The binder covered a long stretch of its target, a pyridoxamine 5'-phosphate oxidase family protein, running from a basic patch, across a partly aromatic surface, to a series of exposed strands. An acidic tail on the binder met the basic patch, its first helix lay on the aromatic surface, and its strands paired with those of the target.

Target sequence: MTDQKPTDVQPLGDTTATTPWKKARQQLAESDYYWLTTNRPDKRPHTRPLLAVLTANSLYFSAGPTTRKSKNLVIDSHCSIATETDYFHFVVEGAARKVNDEGMLQNVADAYATKYGWQVDVRDGAVYADGAPTAGPPRTRSTK

Starting binder sequence: DDDDDDEDADDNEKVQYYAVMLRLARTPKARAKAEAKLKKLSKKRKKFPLNFIWRIGGSLSDNDTRITYYPQ

This is the structural model for those sequences.
């Protein structure tokens, strides 16, 4: 179901043409990094940058079980992921679900290796990362 | 009774944090700092701890997912 459109896609902004989801999805998938916002038990927002991959028509990210973001998601799965690409700004809002399927975990591990040069091993329903991802291209932003 | 919840960051989260800082760096100094942090984390030789994989969006059965985007 790699090209399946999500149930609720809301293009924003003033455009004279509908951007096909396939083109927007490619830009979302190609973003270098993302910001995840989760809910602490006391409802204060918690936001952290992370590396994520889009495969099988879903956006995936990794987090250790003892991290604040994972603990937050176990209690309240609602979250948002924001990112900026060269052509689009994205906000993904939804409920995160832990992935236990070993085949899907392997697909995600392969996607991390392809996108970031980051090797992760699948074992016992989870992943273990070796080393660090490769550096992205230098980013320079002109401000006026 | 204190604000220690951010102390739960593990080495994998730190790697991701500095990988993002590297991508955000706008000066050679900021880039060098992020690179040095990543190099130090890579040299620990300790395998990074176990990670959950989470997904959001893209499922036909997931009526709670909303994706908003607009062109620059």
């Amino acid at each position: 179901m790699t090209d399946q459109k999500p149930t609720d896609v809301q293009p924003l902004g003033d455009t004279t043409a509908t951007t096909p989801w396939k083109k927007a999805r490619q830009q979302l998938a190609e973003s270098d990094y993302y910001w995840l916002t989760t809910n602490r038990p006391d409802k204060r927002p918690h936001t952290r940058p992370l590396l994520a991959v889009l495969t099988a028509n879903s956006l995936y990210f990794s987090a250790g079980p003892t991290t604040r973001k994972s603990k937050n998601l176990v209690i309240d799965s609602h979250c948002s992921i924001a990112t900026e690409t060269d052509y689009f700004h994205f906000v993904v809002e939804g409920a995160a679900r832990k992935v236990n399927d070993e085949g899907m975990l392997q697909n995600v591990a392969d996607a991390y290796a392809t996108k970031y040069g980051w090797q992760v091993d699948v074992r016992d329903g989870a992943v273990y990362a070796d080393g660090a991802p490769t550096a992205g291209p230098p980013r320079t932003r002109s401000t006026k | 009774d204190d604000d220690d919840d951010d102390e739960d960051a593990d080495d994998n989260e730190k790697v991701q944090y500095y990988a993002v800082m590297l991508r955000l760096a706008r000066t050679p100094k900021a880039r060098a700092k992020a690179e040095a942090k990543l190099k130090k984390l890579s040299k620990k030789r300790k395998k990074f701890p176990l990670n959950f994989i989470w997904r959001i969006g893209g499922s036909l059965s997931d009526n709670d997912t909303r994706i908003t985007y607009y062109p620059q």

All structures and binding effects described here were computed, and however plausible, none was measured. Each mutant carried two replacements in the binder and was compared with the parent sequence, the best design up to that point.

## Positions 23 and 57

Arg23Tyr with Gly57Leu ranked level with the parent sequence and was not retained. In the first helix, tyrosine still lay against target Asp32 and Tyr33 and reached Pro137, but lacked arginine's contact with Tyr116 and hydrogen bond to the Thr134 backbone. Loop residue Leu57 added a backbone hydrogen bond to target Ser58, so gains and losses may have cancelled.

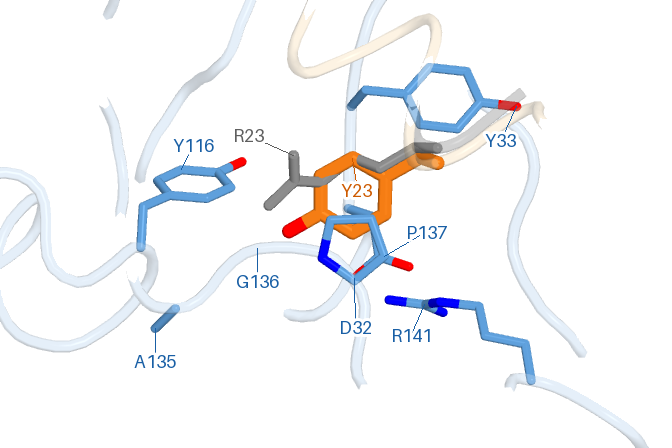
Arg23Tyr near target Asp32, Tyr33 and Pro137, with the old side chain gray, the new one orange and target residues blue. Here and below, any dashes link polar atoms that lie close in one sampled model; only those that persist from model to model count as bonds in the text.

## Positions 19 and 54

Ala19Thr and Trp54Tyr came out ahead in the prediction, and this mutant became the parent sequence. Helix residue Thr19 rested on target Leu51 and Pro133, which the smaller alanine had only grazed. In the second strand, Tyr54 preserved backbone pairing with target Phe61, trading contact with Ser70, Leu73 and Val74 for Ala63. Fuller packing at 19 or an easier fit for the smaller ring could explain the gain.

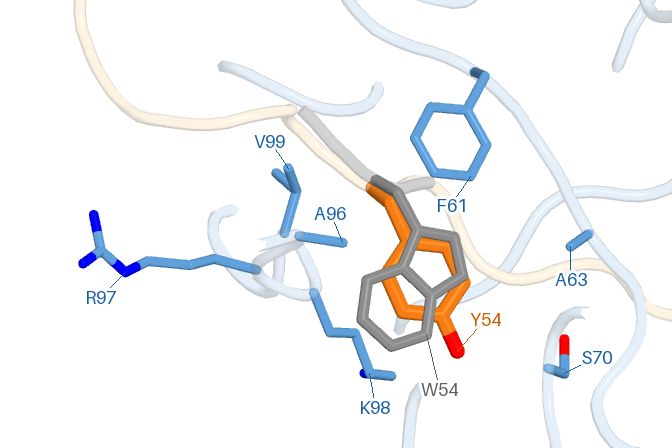
Trp54Tyr among target Phe61, Ala63, Ser70 and Lys98.

## Positions 4 and 52

With Asp4Tyr and Phe52Pro, predicted affinity was higher, and both were carried forward. Tail residue Tyr4 merely brushed target Arg48. Pro52 kept the backbone hydrogen bond to target Ala63 and the packing against Pro65 and Lys98, exchanging Ala126 for Gly64. Proline may have stiffened the loop leading into the second strand, although its contribution was not isolated.

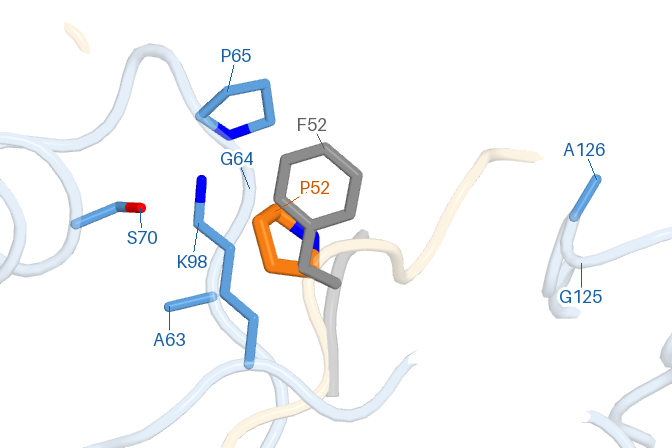
Phe52Pro beside target Ala63, Gly64, Pro65 and Lys98.

## Positions 10 and 63

The mutant carrying Asp10Glu and Asn63Tyr ranked worse and was set aside. The longer Glu10 formed hydrogen bonds with target Thr66, but the neighbouring binder Asp8 lost its hold on Thr66 and Lys71. In a distant loop, Tyr63 gave up asparagine's hydrogen bond to target Thr7. The new tail contacts may have come at the expense of existing ones.

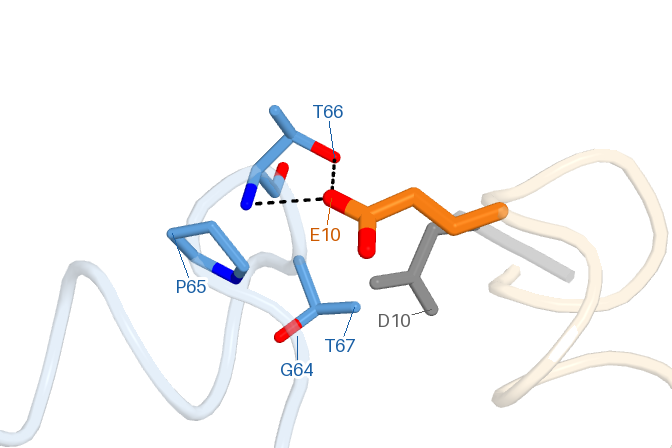
Asp10Glu next to target Thr66 and Thr67.

## Positions 23 and 65

Arg23Trp combined with Thr65His underperformed badly in silico. Tryptophan spread over more of the target, including Leu51, Tyr116 and Pro138, but sacrificed the salt bridge to Asp32 and the hydrogen bond to Thr134. Loop position 65 remained peripheral. Since the earlier tyrosine mutant had been tolerated, losing arginine seemed an insufficient explanation; tryptophan's bulk or the histidine may have contributed.

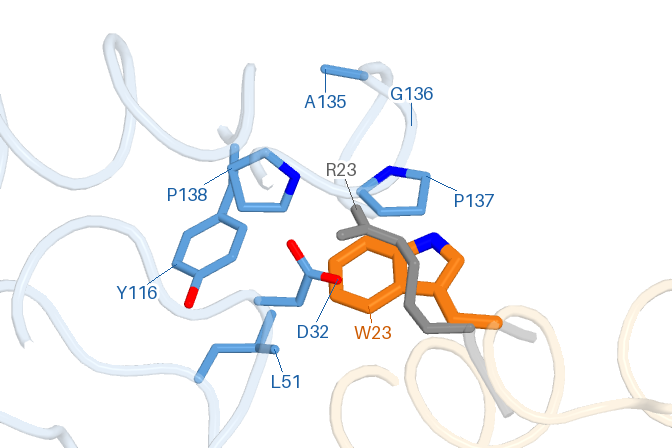
Arg23Trp near target Asp32, Leu51, Tyr116 and Pro138.

## Positions 6 and 13

Predicted affinity was much lower for Asp6Asn with Glu13Ser. Asn6 let go of target His46 and Arg48, though binder Glu7 took over those partners. In the helix, Ser13 could hydrogen-bond to target Lys69, but lost glutamate's salt bridge there and its packing against Thr67. Given the compensation in the tail, position 13 was the likelier cause.

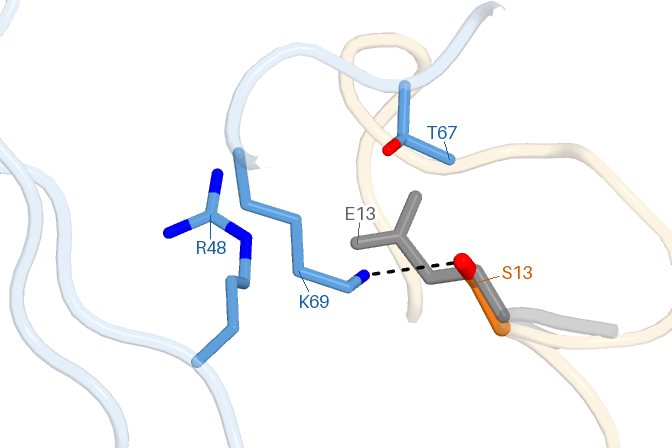
Glu13Ser facing target Thr67 and Lys69.

## Positions 16 and 69

Gln16Tyr and Tyr69Phe together ranked far worse than the parent sequence. Helix residue Tyr16 stayed against target Leu50 and Leu51 but lost Trp118 and the hydrogen bond to the Ser62 backbone. In the third strand, Phe69 kept the same hydrophobic neighbours, including target Trp21 and Phe90, yet had no hydroxyl to bond with the Thr19 backbone. Either loss of polar anchoring could have mattered.

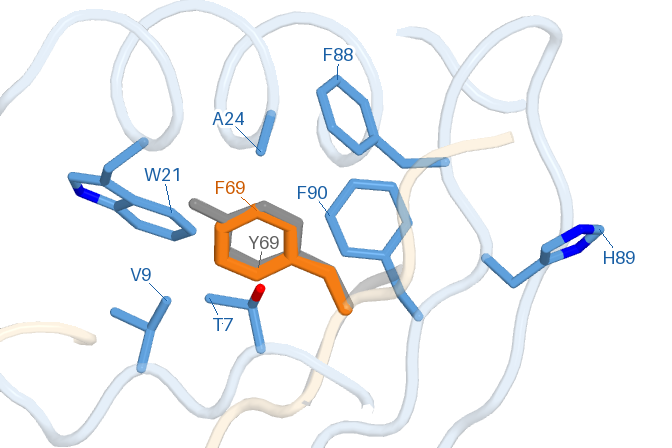
Tyr69Phe among target Val9, Trp21, Phe88 and Phe90.

## Positions 13 and 48

The pairing of Glu13Thr with Phe48Trp fell far behind in the prediction. Like serine, threonine offered target Lys69 a hydrogen bond but no countercharge. In the first strand, Trp48 extended its packing to target Gly131 and Ala132 but lost backbone pairing with Ala129. This second setback with a neutral residue at 13 suggested that the charge mattered, though disturbed strand pairing was also a candidate.

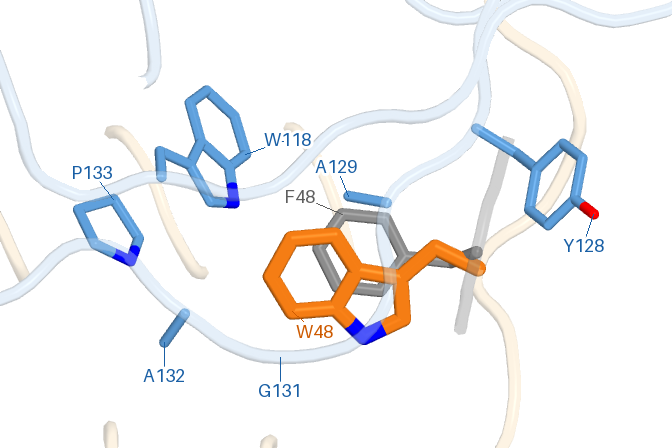
Phe48Trp beside target Trp118, Ala129, Gly131 and Ala132.

## Positions 8 and 17

For Asp8Glu with Tyr17Phe, the ranking was far worse. Tail residue Glu8 still engaged target Thr66 and Lys71, and helix residue Phe17 still lay on target Pro49, so the local contacts did not explain the result. Elsewhere, binder Asn12 and Gln16 lost their hydrogen bonds to target Ser62, and binder Lys47 its salt bridge to target Asp121.

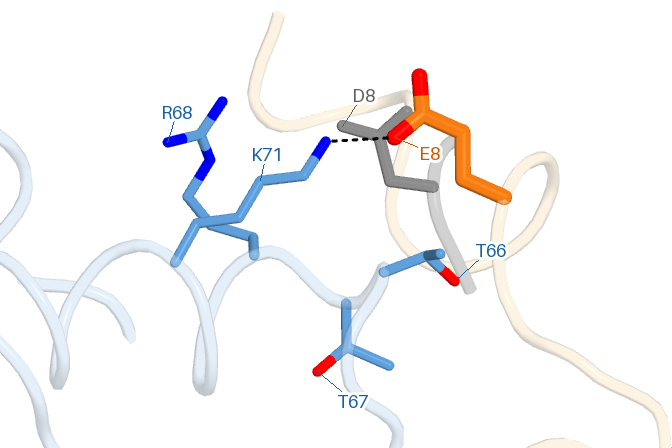
Asp8Glu near target Thr66 and Lys71.

## Positions 42 and 50

Ser42Gln and Leu50Asn underperformed the parent sequence in silico. Gln42, in the second helix, gained contact with target Ala132. Loop residue Leu50 had nestled among target Trp118, Val120, Val127 and Ala129, whereas asparagine lay against Ala126 and Tyr128 and lost the backbone bonds to Ser62 and Val127. A polar amide probably suited that hydrophobic site poorly.

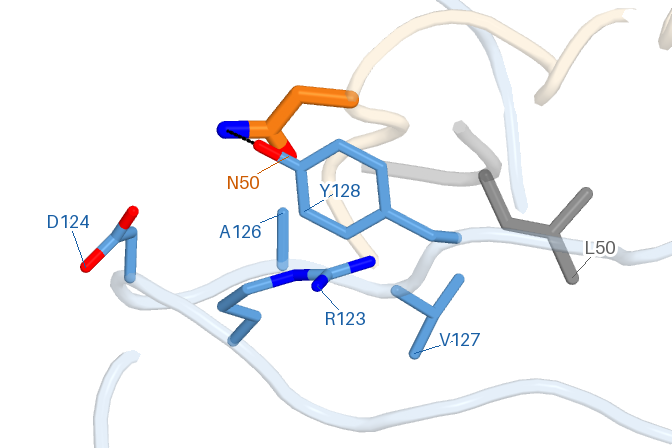
Leu50Asn near target Ala126, Val127 and Tyr128, with the old binder superimposed on the new pose.

## Positions 62 and 67

Predicted affinity was essentially unchanged by Asp62Ser and Ile67Thr, and the parent sequence stood. Loop position 62 only skimmed target Thr7 in either form. In the third strand, threonine lost contact with target Pro6 but kept Trp21 and Val92, suggesting that a smaller branched side chain sufficed.

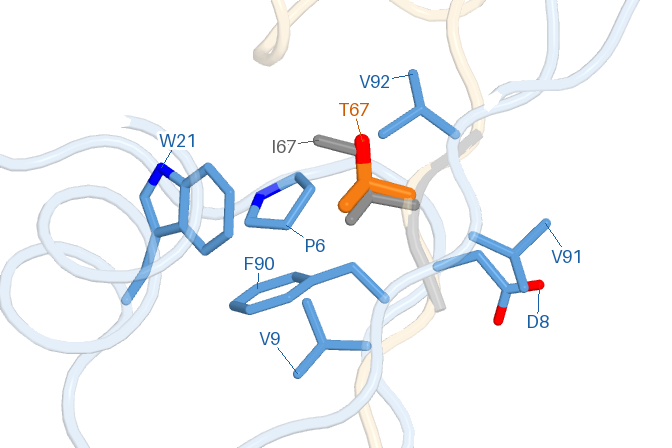
Ile67Thr beside target Pro6, Trp21 and Val92.

## Positions 20 and 46

Val20Ser with Lys46Leu came out far behind in the prediction. Helix residue Ser20 still touched target Tyr33 and Pro49, while loop position 46 stayed at the margin near target Asp130. The contacts gave no clear cause, although a small hydroxyl-bearing side chain would be expected to cover those rings less effectively than valine.

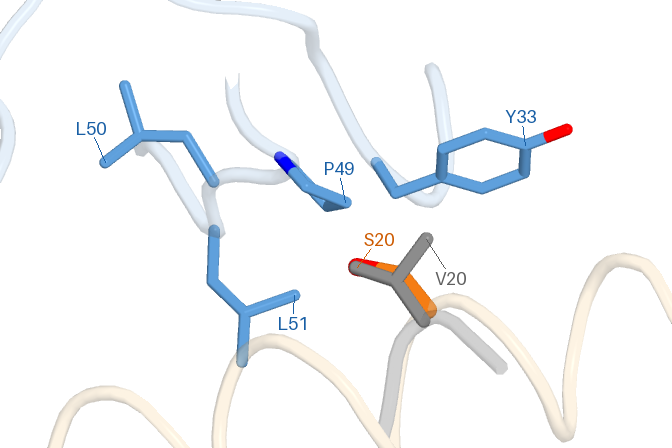
Val20Ser against target Tyr33 and Pro49.

## Positions 10 and 47

Introducing Asp10His and Lys47Ser gave a mutant that ranked worse. Histidine made no lasting contact where the tail aspartate had made little. In the first strand, Lys47 had formed a salt bridge with target Asp121 and lain along Tyr128, Ala129 and Asp130. Serine lacked both the charge and the reach, which plausibly accounted for the decline.

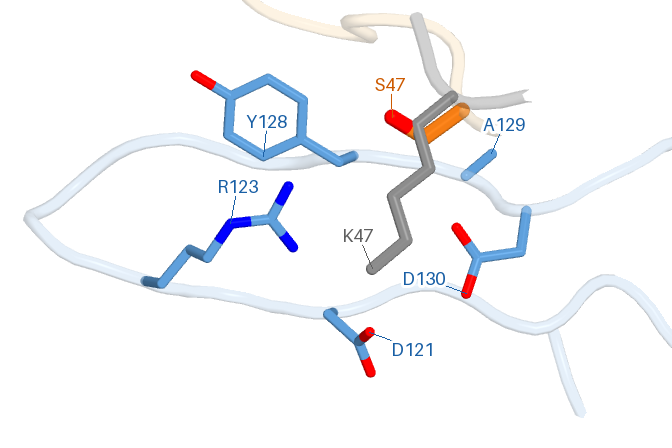
Lys47Ser near target Asp121, Tyr128 and Asp130.

## Positions 46 and 72

Lys46His and Gln72Asn performed on a par with the parent sequence in silico and were not kept. His46 made no persistent contact. At the binder's C-terminus, the shorter Asn72 lost target Glu84 but gained hydrogen bonds to His89 and the Asp86 backbone, while still pairing with Tyr87. Either amide apparently found adequate partners.

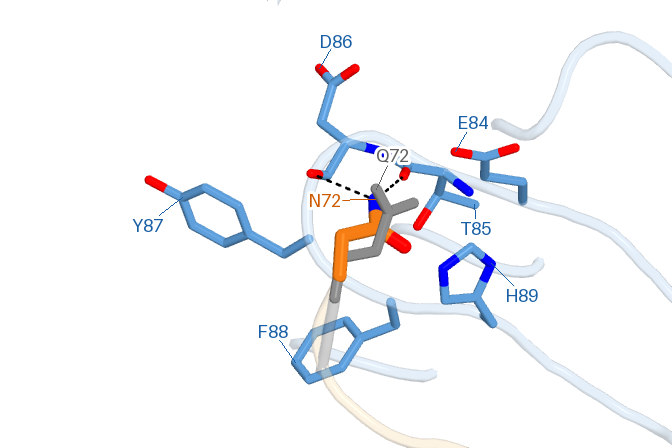
Gln72Asn among target Glu84, Asp86, Tyr87 and His89.

## Positions 46 and 66

Lys46Gly plus Arg66Asn came out about even in the prediction, leaving the parent sequence in place. Gly46 remained marginal to the interface. In the third strand, Asn66 forfeited arginine's salt bridge to target Asp8 but retained backbone pairing with target Glu93, which suggested that the main chain did the useful work.

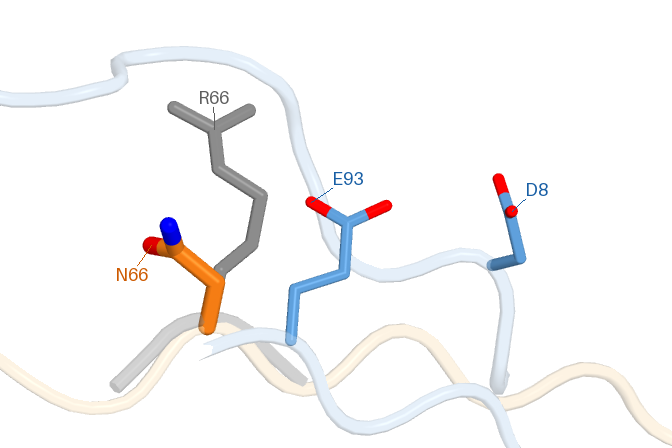
Arg66Asn beside target Asp8 and Glu93.

## Positions 6 and 46

The ranking hardly moved with Asp6Gly and Lys46Tyr, and neither was adopted. Gly6 lost the salt bridge to target Arg48 but bonded to His46 through its backbone, while binder Glu7 paired with target Arg40 and Arg48. Tyr46 only grazed target Asp130. The acidic tail seemed able to substitute one carboxylate for another, strengthening the suspicion that Glu13Ser had caused the earlier decline.

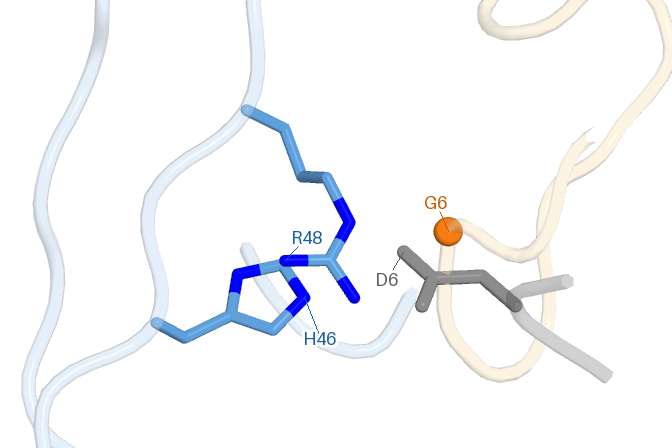
Asp6Gly near target His46 and Arg48.

## Position 46 with charge reversal at 66

Lys46His with Arg66Glu left predicted affinity about the same. His46 again stayed clear of the target. Glu66 lost the salt bridge to target Asp8 and placed a like charge near target Glu93, yet backbone pairing with that residue persisted. As with asparagine, side-chain identity appeared to matter little here.

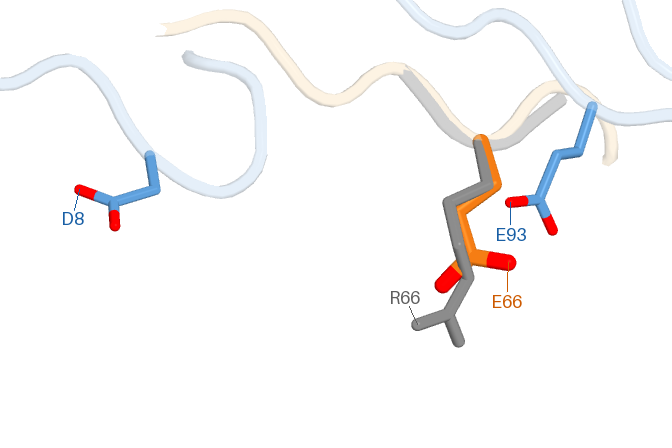
Arg66Glu beside target Asp8 and Glu93.

## The resulting design

The best design carried Asp4Tyr, Ala19Thr, Phe52Pro and Trp54Tyr. It ranked far better than the starting binder, and its interface was predicted with confidence.

Final binder sequence: DDDYDDEDADDNEKVQYYTVMLRLARTPKARAKAEAKLKKLSKKRKKFPLNPIYRIGGSLSDNDTRITYYPQ

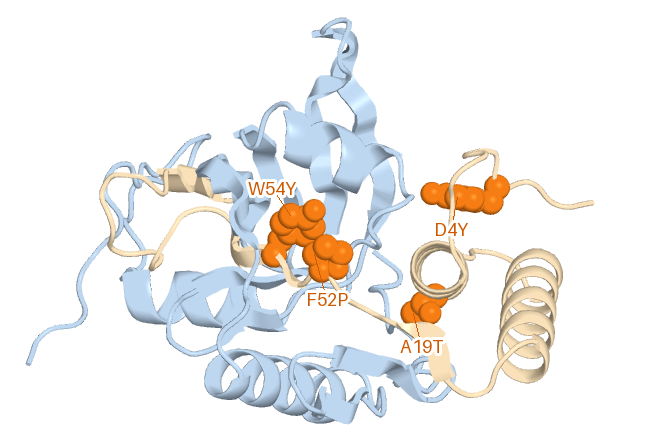
The final complex, with the target pale blue, the binder pale orange and side chains that differ from the start as orange spheres.

## What the predictions favored

The modelled interface rested on backbone pairing by binder residues 48–57 and the third strand, with Leu50, Ile53, Ile56 and Tyr69 filling hydrophobic sites. The predictions favored proline at binder position 52, tyrosine at 54 and threonine at 19, although every replacement was assessed alongside another and individual roles remained inferences.

They also favored keeping an acid at 13 for target Lys69, a long basic side chain at 47 for target Asp121, and nonpolar residues at 20 and 50. The binder's Gln16 and Tyr69, which combined packing with hydrogen bonds to the target backbone, were best left intact. Binder positions 46, 62, 66, 67 and 72 accepted some variation, as did 6 when a neighbouring acid compensated.

On this evidence, the changes to avoid were neutralizing binder positions 13 or 47, making 20 or 50 polar, and placing tryptophan at 23 or 48, where broader packing came with the loss of specific polar bonds. Even the conservative pair Asp8Glu and Tyr17Phe was strongly disfavored in the predictions.